Recognition of a helical face of bacteriohemerythrin by an antibody Fv

The surface covered by this antibody is formed mainly by helices of bacteriohemerythrin from Telmatospirillum sp., together with an adjoining loop. Leucine, alanine and valine side chains make a nonpolar patch, bordered by arginines, glutamates and a glutamine. The structures and binding effects described here all come from prediction, and none has been measured.

Target sequence: MVTRPLMSWSPDMTVGVAMLDEEHQTLIRLINVLDAIADNGNRVSIETALSELATFAVKHFHDEESFMTRIRYSRLAEHQEQHDEFTTKVQSFLRRLAVEDHSRLVREILQYLEVWWTDHILESDKSFAIEANIA

Starting design: VH: QVQLQESGPGLVKPSQTLSLTCTVSGYSIASFATWNWIRQHPGKGLEWIGYIFSGVFTGYNPSLKSRVTISRDTSKNQFSLKLSSVTAADTAVYYCARSYRGESYWGQGTLVTVSS VL: DVVMTQSPLSLPVTLGQPASISCRSSQSLLDSDGKTYLEWFQQRPGQSPRLLIYGVSNRASGVPDRFSGSGSGTDFTLKISRVEAEDVGVYYCYQIGVDTDTFGQGTKLEIK

Co-folded model of the target and the binder:
């Protein structure tokens, strides 16, 4: 049975910087990989998927903040606070998962990821693209 | 099997940076686990300093955050603590520890004295 | 930040008698996932700390069944059903938080 992916890329998510757009699509794919194994994946597979996602997100934030620094984005500090909020939340999820196995936590992580990335891309990331006059 | 060992100078002068290394054997520091630094002042209780998780994320005790850095060297299977601008109040036994599910492995601890 | 408060701070106990140590947190430790990340450590004289209990009530490997943990919300208890001479030491509760972890101040268990 084919199931619908948790997140789908849409043109509305485009920020107009090829590297950042590619990274956003990669993040969506990694979230969908985690979703696909959330109920039936073994612990190591879930831990690996989460570690890959978290590592990539940190890299993405670095790349995004570098871009915003180069364009002298007026709300860089506010945007970095959102990245810090995400990083803190994901650290907490990962540490809790490392204490005990449970599919309930994995589902909670997925719900957080879907909402956070959708909102962040469509609102905060589009904002710096608009200021840079590219999206 | 899993062994953690703290190493570094036992004596540090005030205002300098305390630098400690935890060498890990029998397990990879890149694994999905919490790698902690904890200290214990003479005659006192345990104080959590901070962690590095799977070599990616760090978290620090708010009272120490402005002075603390925890980092890793995966090629040497080590993680390290740097505590800047030390005073006599930083004199303590320093422990490194690994936490993962019901497992907690601690080093034997190393005394660091800060003396002018 | 979460503050962990232990009582009593000093606990003299007669060999063979039960002991109970209380730990109270400044805010609920019940996570949104329905779990509580509360641990108990033992530090014998001259030794490194040793994990006794994780997840409120789970004994770590090799911990005798005379040790048990219980509690929820803000109130947690470590019990020793029959104190033995080897139980002398300091006991700490510990919470794994969102950002930061916190130890209680310790309870010194002594044989009187």
């Amino acid at each position: 049975m084919v199931t619908r992916p948790l997140m789908s890329w849409s043109p509305d998510m485009t920020v107009g910087v090829a590297m950042l757009d590619e990274e956003h699509q990669t993040l969506i794919r990694l979230i969908n990989v985690l979703d696909a194994i959330a109920d039936n994946g073994n612990r190591v597979s879930i831990e690996t998927a989460l570690s890959e996602l978290a590592t990539f997100a940190v890299k993405h934030f670095h790349d995004e903040e570098s871009f915003m620094t180069r364009i002298r984005y007026s709300r860089l500090a506010e945007h970095q606070e959102q990245h810090d909020e995400f990083t803190t939340k994901v650290q907490s999820f990962l540490r809790r998962l490392a204490v005990e196995d449970h599919s309930r936590l994995v589902r909670e992580i997925l719900q957080y990821l879907e909402v956070w990335w959708t909102d962040h891309i469509l609102e905060s990331d589009k904002s710096f693209a608009i200021e840079a006059n590219i999206a | 099997q899993v062994q953690l060992q703290e190493s570094g100078p036992g004596l540090v002068k005030p205002s300098q940076t305390l630098s400690l290394t935890c060498t890990v054997s029998g397990y990879s520091i890149a694994s999905f686990a919490t790698w902690n630094w904890i200290r214990q002042h003479p005659g006192k209780g345990l104080e959590w300093i901070g962690y590095i998780f799977s070599g990616v994320f760090t978290g620090y005790n708010p009272s120490l955050k402005s002075r603390v850095t925890i980092s890793r060297d995966t090629s040497k299977n080590q993680f390290s603590l740097k505590l800047s601008s030390v005073t006599a109040a930083d004199t303590a036994v320093y422990y490194c520890a690994r936490s993962y599910r019901g497992e907690s492995y601690w080093g034997q601890g190393t005394l660091v004295t800060v003396s002018s | 930040d979460v503050v962990m408060t232990q009582s009593p701070l000093s606990l003299p106990v007669t060999l063979g008698q039960p002991a109970s140590i209380s730990c109270r947190s400044s805010q609920s430790l019940l996570d949104s996932d329905g779990k509580t990340y509360l641990e108990w450590f033992q530090q014998r004289p001259g030794q490194s700390p040793r994990l006794l209990i994780y997840g409120v009530s789970n004994r770590a490997s090799g911990v005798p069944d005379r040790f048990s943990g219980s509690g929820s919300g803000t109130d947690f208890t470590l019990k020793i059903s029959r104190v033995e001479a080897e139980d002398v030491g300091v006991y700490y509760c510990y919470q794994i938080g969102v950002d930061t972890d916190t130890f209680g101040q310790g309870t010194k268990l002594e044989i009187k």

Residues are numbered sequentially along each chain, not by an antibody convention. Antibody residues are marked heavy or light, and their partners belong to the target. At the start, heavy Phe32, Phe53 and Phe57 gather around target Leu94, heavy CDR-H3 reaches Arg43, Glu47 and Ala98, and light Asp31 and light Asp101 form salt bridges with target Arg96 and Arg95, respectively. Each design is compared with the parent, the best design up to that point.

1. With light D33Q in CDR-L1 and light G55N in CDR-L2, the design scores far below the parent. Light Asp33 originally rests against target His102, and light Gly55 only grazes Glu100. Both substitutions add bulk near the target's loop, so crowding is possible, but the variant cannot be placed reliably and the cause remains open.

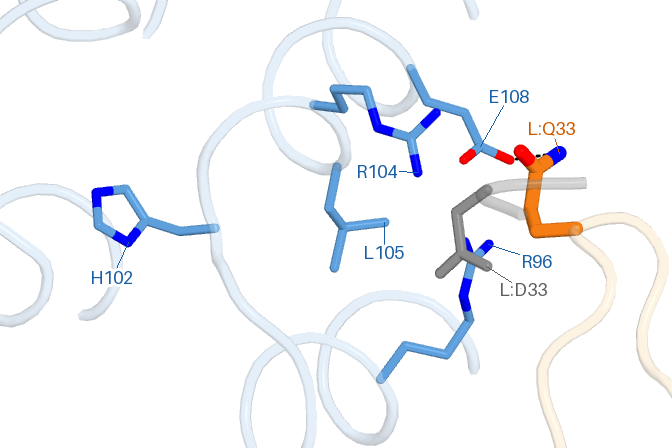
Light D33Q near target Arg96, His102 and Glu108, with the old side chain in gray, the new one in orange and target residues in blue. Each close-up shows one of several predicted models, with close polar atoms joined by dashes; the text goes by what most predictions agree on, which may be fewer bonds.

2. Heavy S54V in CDR-H2, heavy R101L in CDR-H3 and light S32D in CDR-L1 together give a much higher predicted affinity. Heavy Val54 meets target Ser51, where serine had no steady partner. Heavy Leu101 keeps the arginine's backbone hydrogen bond to Ala98 and still lies against Arg43 and Glu100. It gives up a salt bridge to target Asp101, but no longer holds a positive charge beside Arg43. Light Asp32 loses the serine's hydrogen bond to Glu108, and heavy Phe57 slips away from Val58 and Leu94. Added nonpolar contact and reduced repulsion may outweigh these losses, although no substitution can be credited alone. This design becomes the parent.

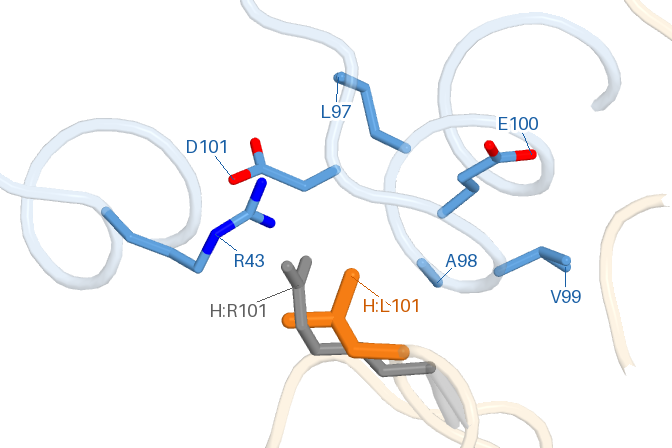
Heavy R101L with target Arg43, Ala98, Glu100 and Asp101.

3. Combining heavy F32Y in CDR-H1, V54D in CDR-H2 and G102D in CDR-H3 is predicted to be severely damaging. In the parent, heavy Phe32 nestles among target Glu47, Leu94, Leu97 and Ala98, heavy Val54 meets Ser51, and heavy Gly102 brushes Val99. No trustworthy complex emerges for the variant. A plausible reason is that a hydroxyl and new carboxylates must shed water in largely nonpolar surroundings.

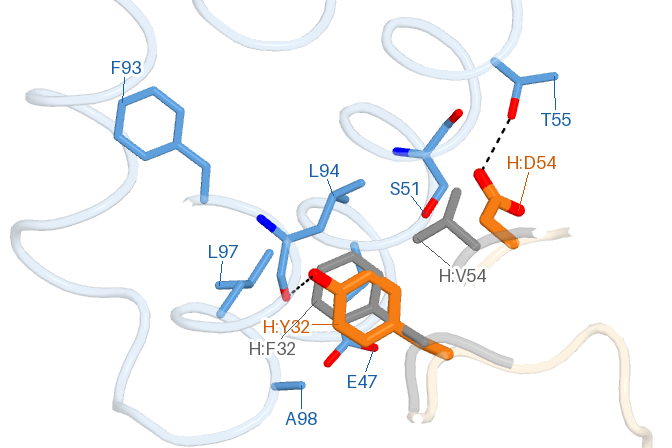
Heavy F32Y and V54D with target Glu47, Ser51, Leu94, Leu97 and Ala98.

4. The design carrying heavy F53Q and F57H in CDR-H2 and heavy Y100W in CDR-H3 underperforms badly in silico. The parent's heavy Phe53 covers target Leu94, Arg95 and Ala98, while heavy Phe57 covers Ala54, Thr87, Val90 and Gln91. Glutamine and histidine are more polar, and tryptophan lacks the hydroxyl with which heavy Tyr100 can bond to Glu47. Any of these changes could matter, but the variant's position is too uncertain to tell.

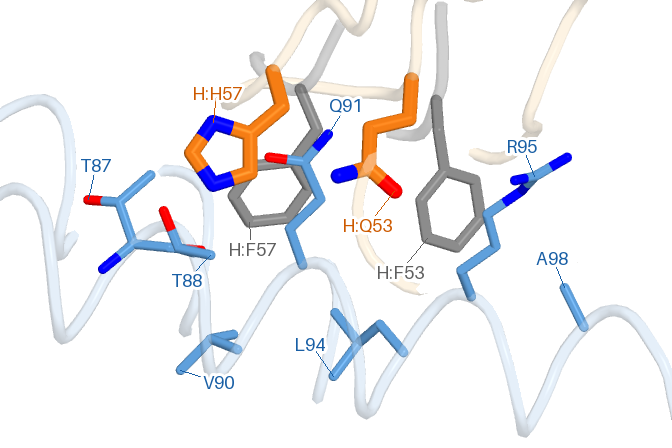
Heavy F57H and F53Q, laid onto the parent's pose, with target Thr87, Val90, Gln91, Leu94 and Arg95.

5. Heavy T34V in CDR-H1 with light D33N in CDR-L1 is predicted to be tolerated, with little net change. Heavy Val34 skims target Arg95, as threonine did, and also Ala98. Light Asn33 cannot keep the salt bridge to Arg96 that aspartate makes in this parent, and light Lys35 leaves His102. In possible compensation, light Tyr37 gains a hydrogen bond to Glu100 and heavy Leu101 reaches Val99. The parent is retained.

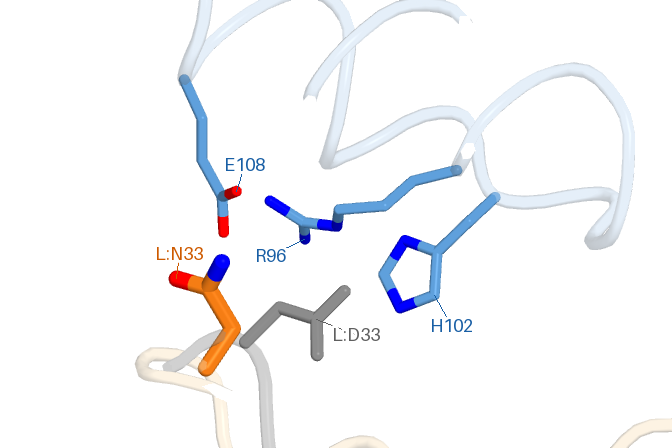
Light D33N with target Arg96, His102 and Glu108.

6. Predicted affinity is far lower with heavy V54A in CDR-H2 and light V98N and D101E in CDR-L3. Alanine shortens the side chain that met target Ser51, and asparagine adds polarity where light Val98 grazed Ser92. Glutamate preserves the charge of light Asp101 but lengthens its reach, which might misalign the salt bridge to Arg95. With no dependable model of the complex, this remains conjecture.

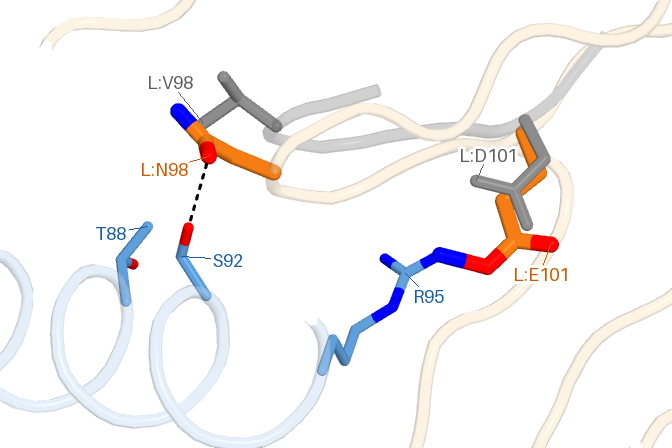
Light V98N and D101E with target Thr88, Ser92 and Arg95.

7. Heavy F53L in CDR-H2, the reversion heavy L101R in CDR-H3 and light D33N in CDR-L1 score about level with the parent, which stays in place. Heavy Leu53 holds target Leu94 and Arg95 but loses Ala98, while heavy Val54 extends to Leu94 and heavy Thr34 gains a hydrogen bond to Arg95. Heavy Arg101 recovers both its salt bridge to target Asp101 and its unfavorable proximity to Arg43. Light Asn33 again forfeits the bridge to Arg96. Arginine can evidently be accommodated, which cautions against attributing the gain in design 2 to its removal alone.

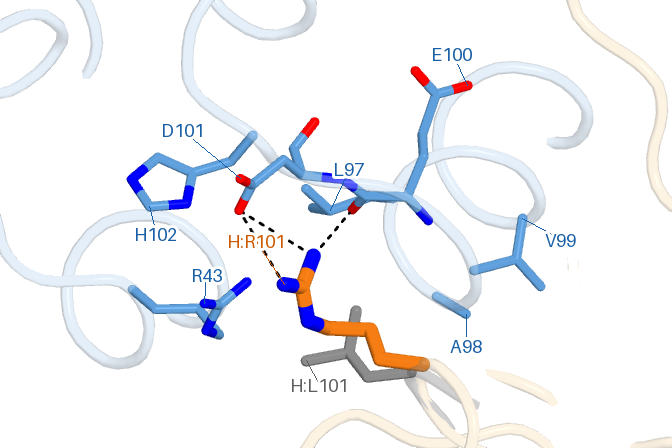
Heavy L101R with target Arg43, Ala98, Glu100 and Asp101.

8. The modelled interface deteriorates sharply with heavy F57I and T58N, neighbors in CDR-H2. Of the phenylalanine's partners, heavy Ile57 keeps only target Thr87, losing Ala54, Val90 and Gln91. The backbone hydrogen bond from heavy residue 58 to Gln91 also disappears. Heavy Phe32 and Phe53 both withdraw from Ala98, and new contacts elsewhere, including heavy Tyr51 against Gln91, appear not to compensate. A compact, branched side chain probably cannot span the surface that a flat ring covers, though the asparagine may share responsibility.

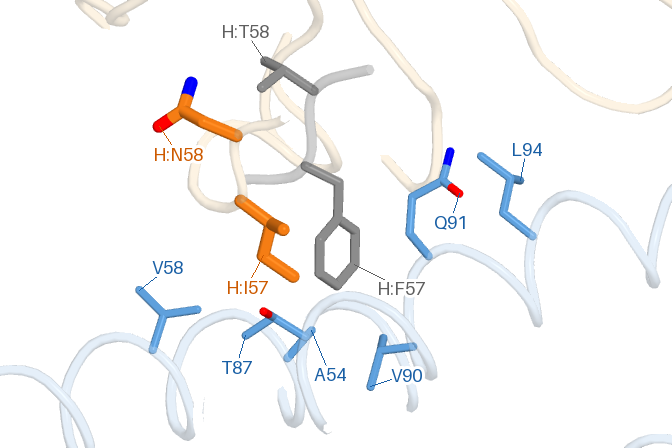
Heavy F57I and T58N with target Ala54, Thr87, Val90 and Gln91.

9. Heavy T34G in CDR-H1, F57Y in CDR-H2 and L101F in CDR-H3 together score far below the parent. Heavy Tyr57 actually broadens the ring's contacts to target Val58 and Leu94 and hydrogen bonds to the backbone of Ala54. Heavy Phe101, however, rests only on Val99, abandoning Arg43, Glu100 and the backbone hydrogen bond to Ala98 that both leucine and arginine support. Heavy Gly34 has no steady partner and may loosen its loop. The contacts implicate positions 101 and 34 more than the tyrosine.

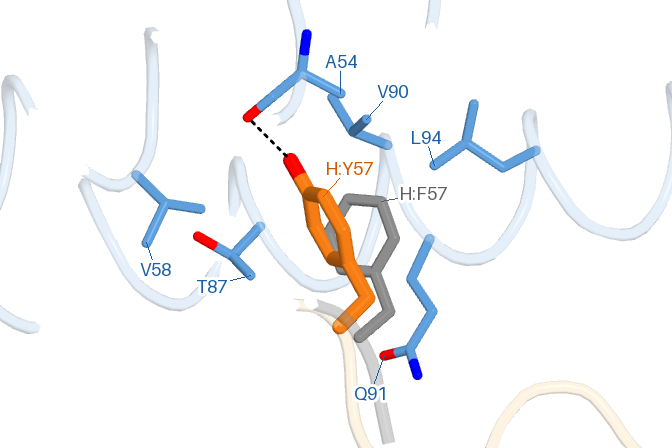
Heavy F57Y with target Ala54, Val58, Thr87, Val90, Gln91 and Leu94.

10. The pairing of heavy G59K in CDR-H2 with light E39D at the end of CDR-L1 is predicted to be highly damaging. The original residues make only glancing contact, heavy Gly59 with target Gln91 and light Glu39 with Val99, and the variant finds no convincing placement. Lysine might crowd Gln91 or repel nearby Arg95, but the contacts themselves do not explain so large a loss.

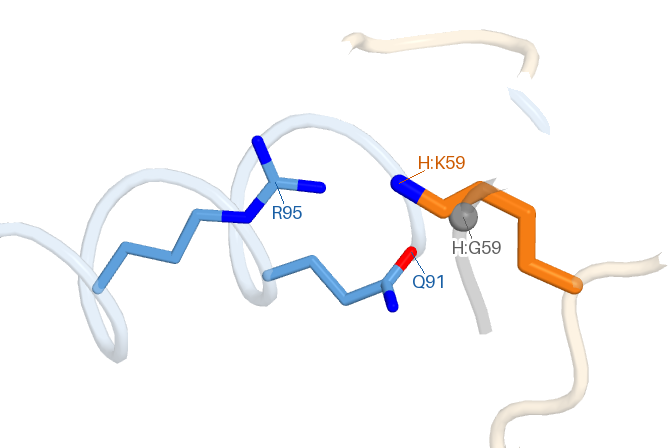
Heavy G59K with target Gln91 and Arg95.

11. With heavy F53W in CDR-H2, heavy Y100Q in CDR-H3 and light Y37W in CDR-L1, the design underperforms by a wide margin in silico. Bulkier rings replace heavy Phe53, against target Leu94, Arg95 and Ala98, and light Tyr37, against Arg96 and Val99. Glutamine removes the ring that heavy Tyr100 lays along Glu47. Overfilling the tryptophan sites is a reasonable suspicion, though the complex is too poorly defined to confirm it.

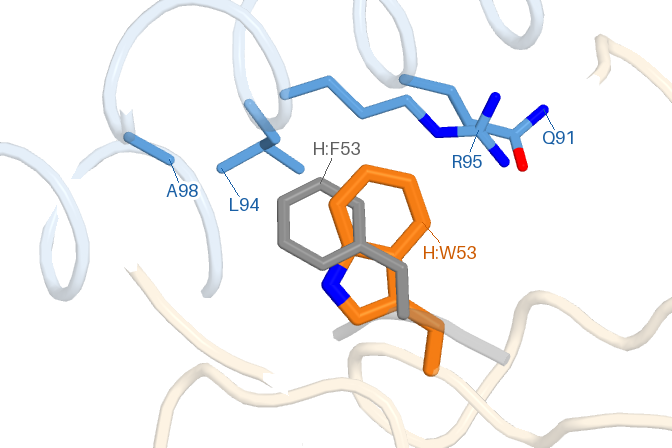
Heavy F53W with target Gln91, Leu94, Arg95 and Ala98.

12. Heavy T34V in CDR-H1, now with light D31E in CDR-L1, is predicted to be advantageous. Heavy Val34 again makes faint contact with target Arg95 and Ala98, while light Glu31 only brushes Arg96, losing the aspartate's salt bridge. These contacts do not account for the gain. Because the same valine appears in the neutral design 5, its partner substitution seems to matter, but neither is tested alone. Both are carried forward in the new parent.

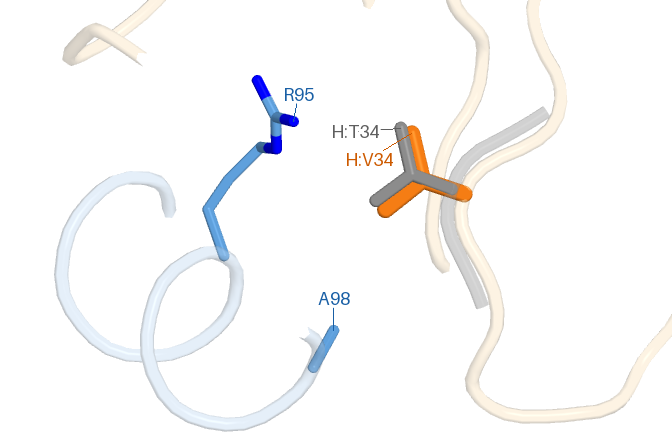
Heavy T34V with target Arg95 and Ala98.

13. The modelled interface improves with heavy F53I and F57Y in CDR-H2 and light D33N in CDR-L1. As in design 9, heavy Tyr57 bonds to the backbone of target Ala54 and adds Val58 and Leu94 to the ring's partners. Heavy Ile53 retains only Leu94, which heavy Val54 now also reaches. Light Asn33 stays against Arg96 but trades its salt bridge for a hydrogen bond to Glu100, while light Lys35 loses its own bridge to Glu100. The tyrosine's extended fit is an attractive explanation, although it is not isolated. This design becomes the parent.

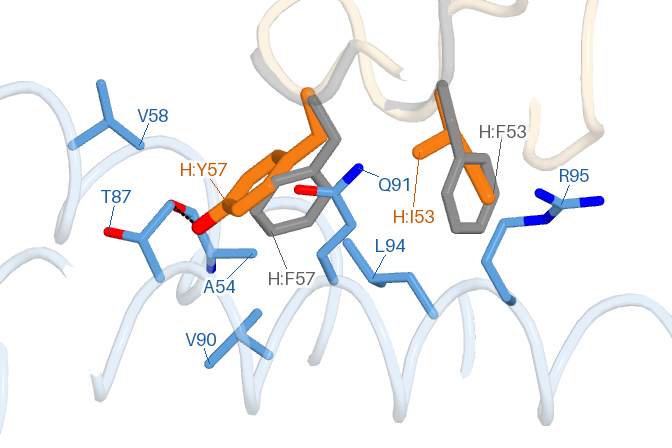
Heavy F57Y and F53I with target Ala54, Val58, Gln91, Leu94 and Arg95.

14. Predicted affinity falls steeply with heavy F32V in CDR-H1 and V54E in CDR-H2. Valine is probably too small to replace the ring of heavy Phe32 among target Glu47, Leu94, Leu97 and Ala98. Glutamate puts a charge where heavy Val54 touches Ser51 and Leu94. The variant cannot be positioned with confidence, and since design 3 alters the same pair, their effects remain entangled.

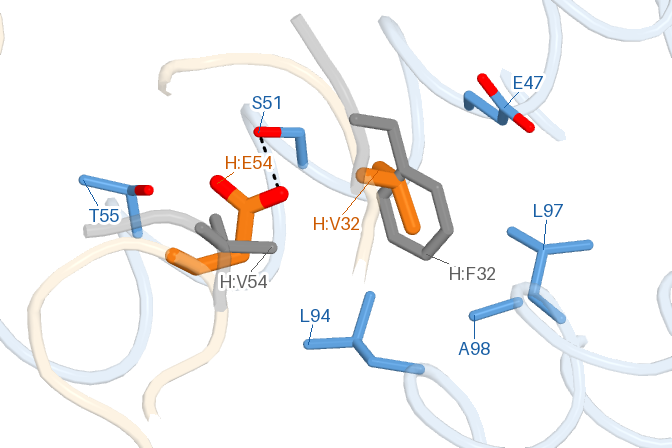
Heavy F32V and V54E with target Glu47, Ser51, Leu94, Leu97 and Ala98.

Design 13 is the best overall, scoring far above the start with a confidently modelled interface. It carries heavy T34V, F53I, S54V, F57Y and R101L, and light D31E, S32D and D33N.

Final design: VH: QVQLQESGPGLVKPSQTLSLTCTVSGYSIASFAVWNWIRQHPGKGLEWIGYIIVGVYTGYNPSLKSRVTISRDTSKNQFSLKLSSVTAADTAVYYCARSYLGESYWGQGTLVTVSS VL: DVVMTQSPLSLPVTLGQPASISCRSSQSLLEDNGKTYLEWFQQRPGQSPRLLIYGVSNRASGVPDRFSGSGSGTDFTLKISRVEAEDVGVYYCYQIGVDTDTFGQGTKLEIK

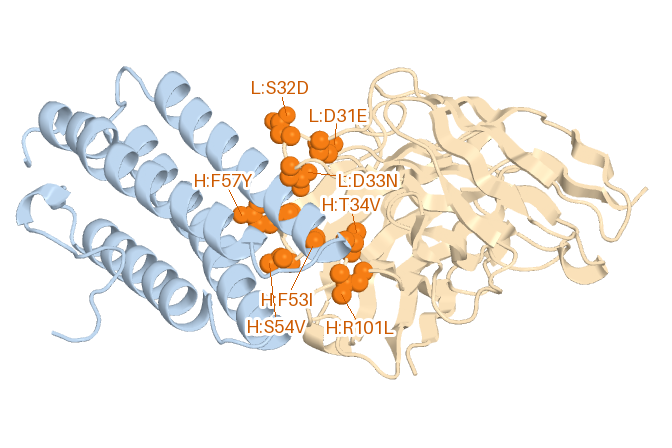
The final complex, with the target in pale blue, the antibody in pale orange and side chains that differ from the start as orange spheres.

The predictions favor nonpolar coverage of target Leu94 and its neighbors: phenylalanine at heavy 32, a medium-sized hydrophobic residue or phenylalanine at heavy 53, valine at heavy 54, and an aromatic ring at heavy 57, where tyrosine can also bond to the backbone of Ala54. At heavy 101, they favor a side chain such as leucine that preserves the backbone hydrogen bond to Ala98. Around this core, the best design keeps heavy Tyr51 and Thr58 bonded to Gln91, heavy Tyr100 to Arg43 and Glu47, light Tyr37 to Glu100, and light Asp101 to Arg95. Salt bridges to Arg96 appear dispensable.

The changes to avoid, judging from designs with several substitutions at once, are acidic residues at heavy 54, polar residues or tryptophan at heavy 53, isoleucine or histidine at heavy 57, phenylalanine at heavy 101, and added side chains at the glycines lying close to the target.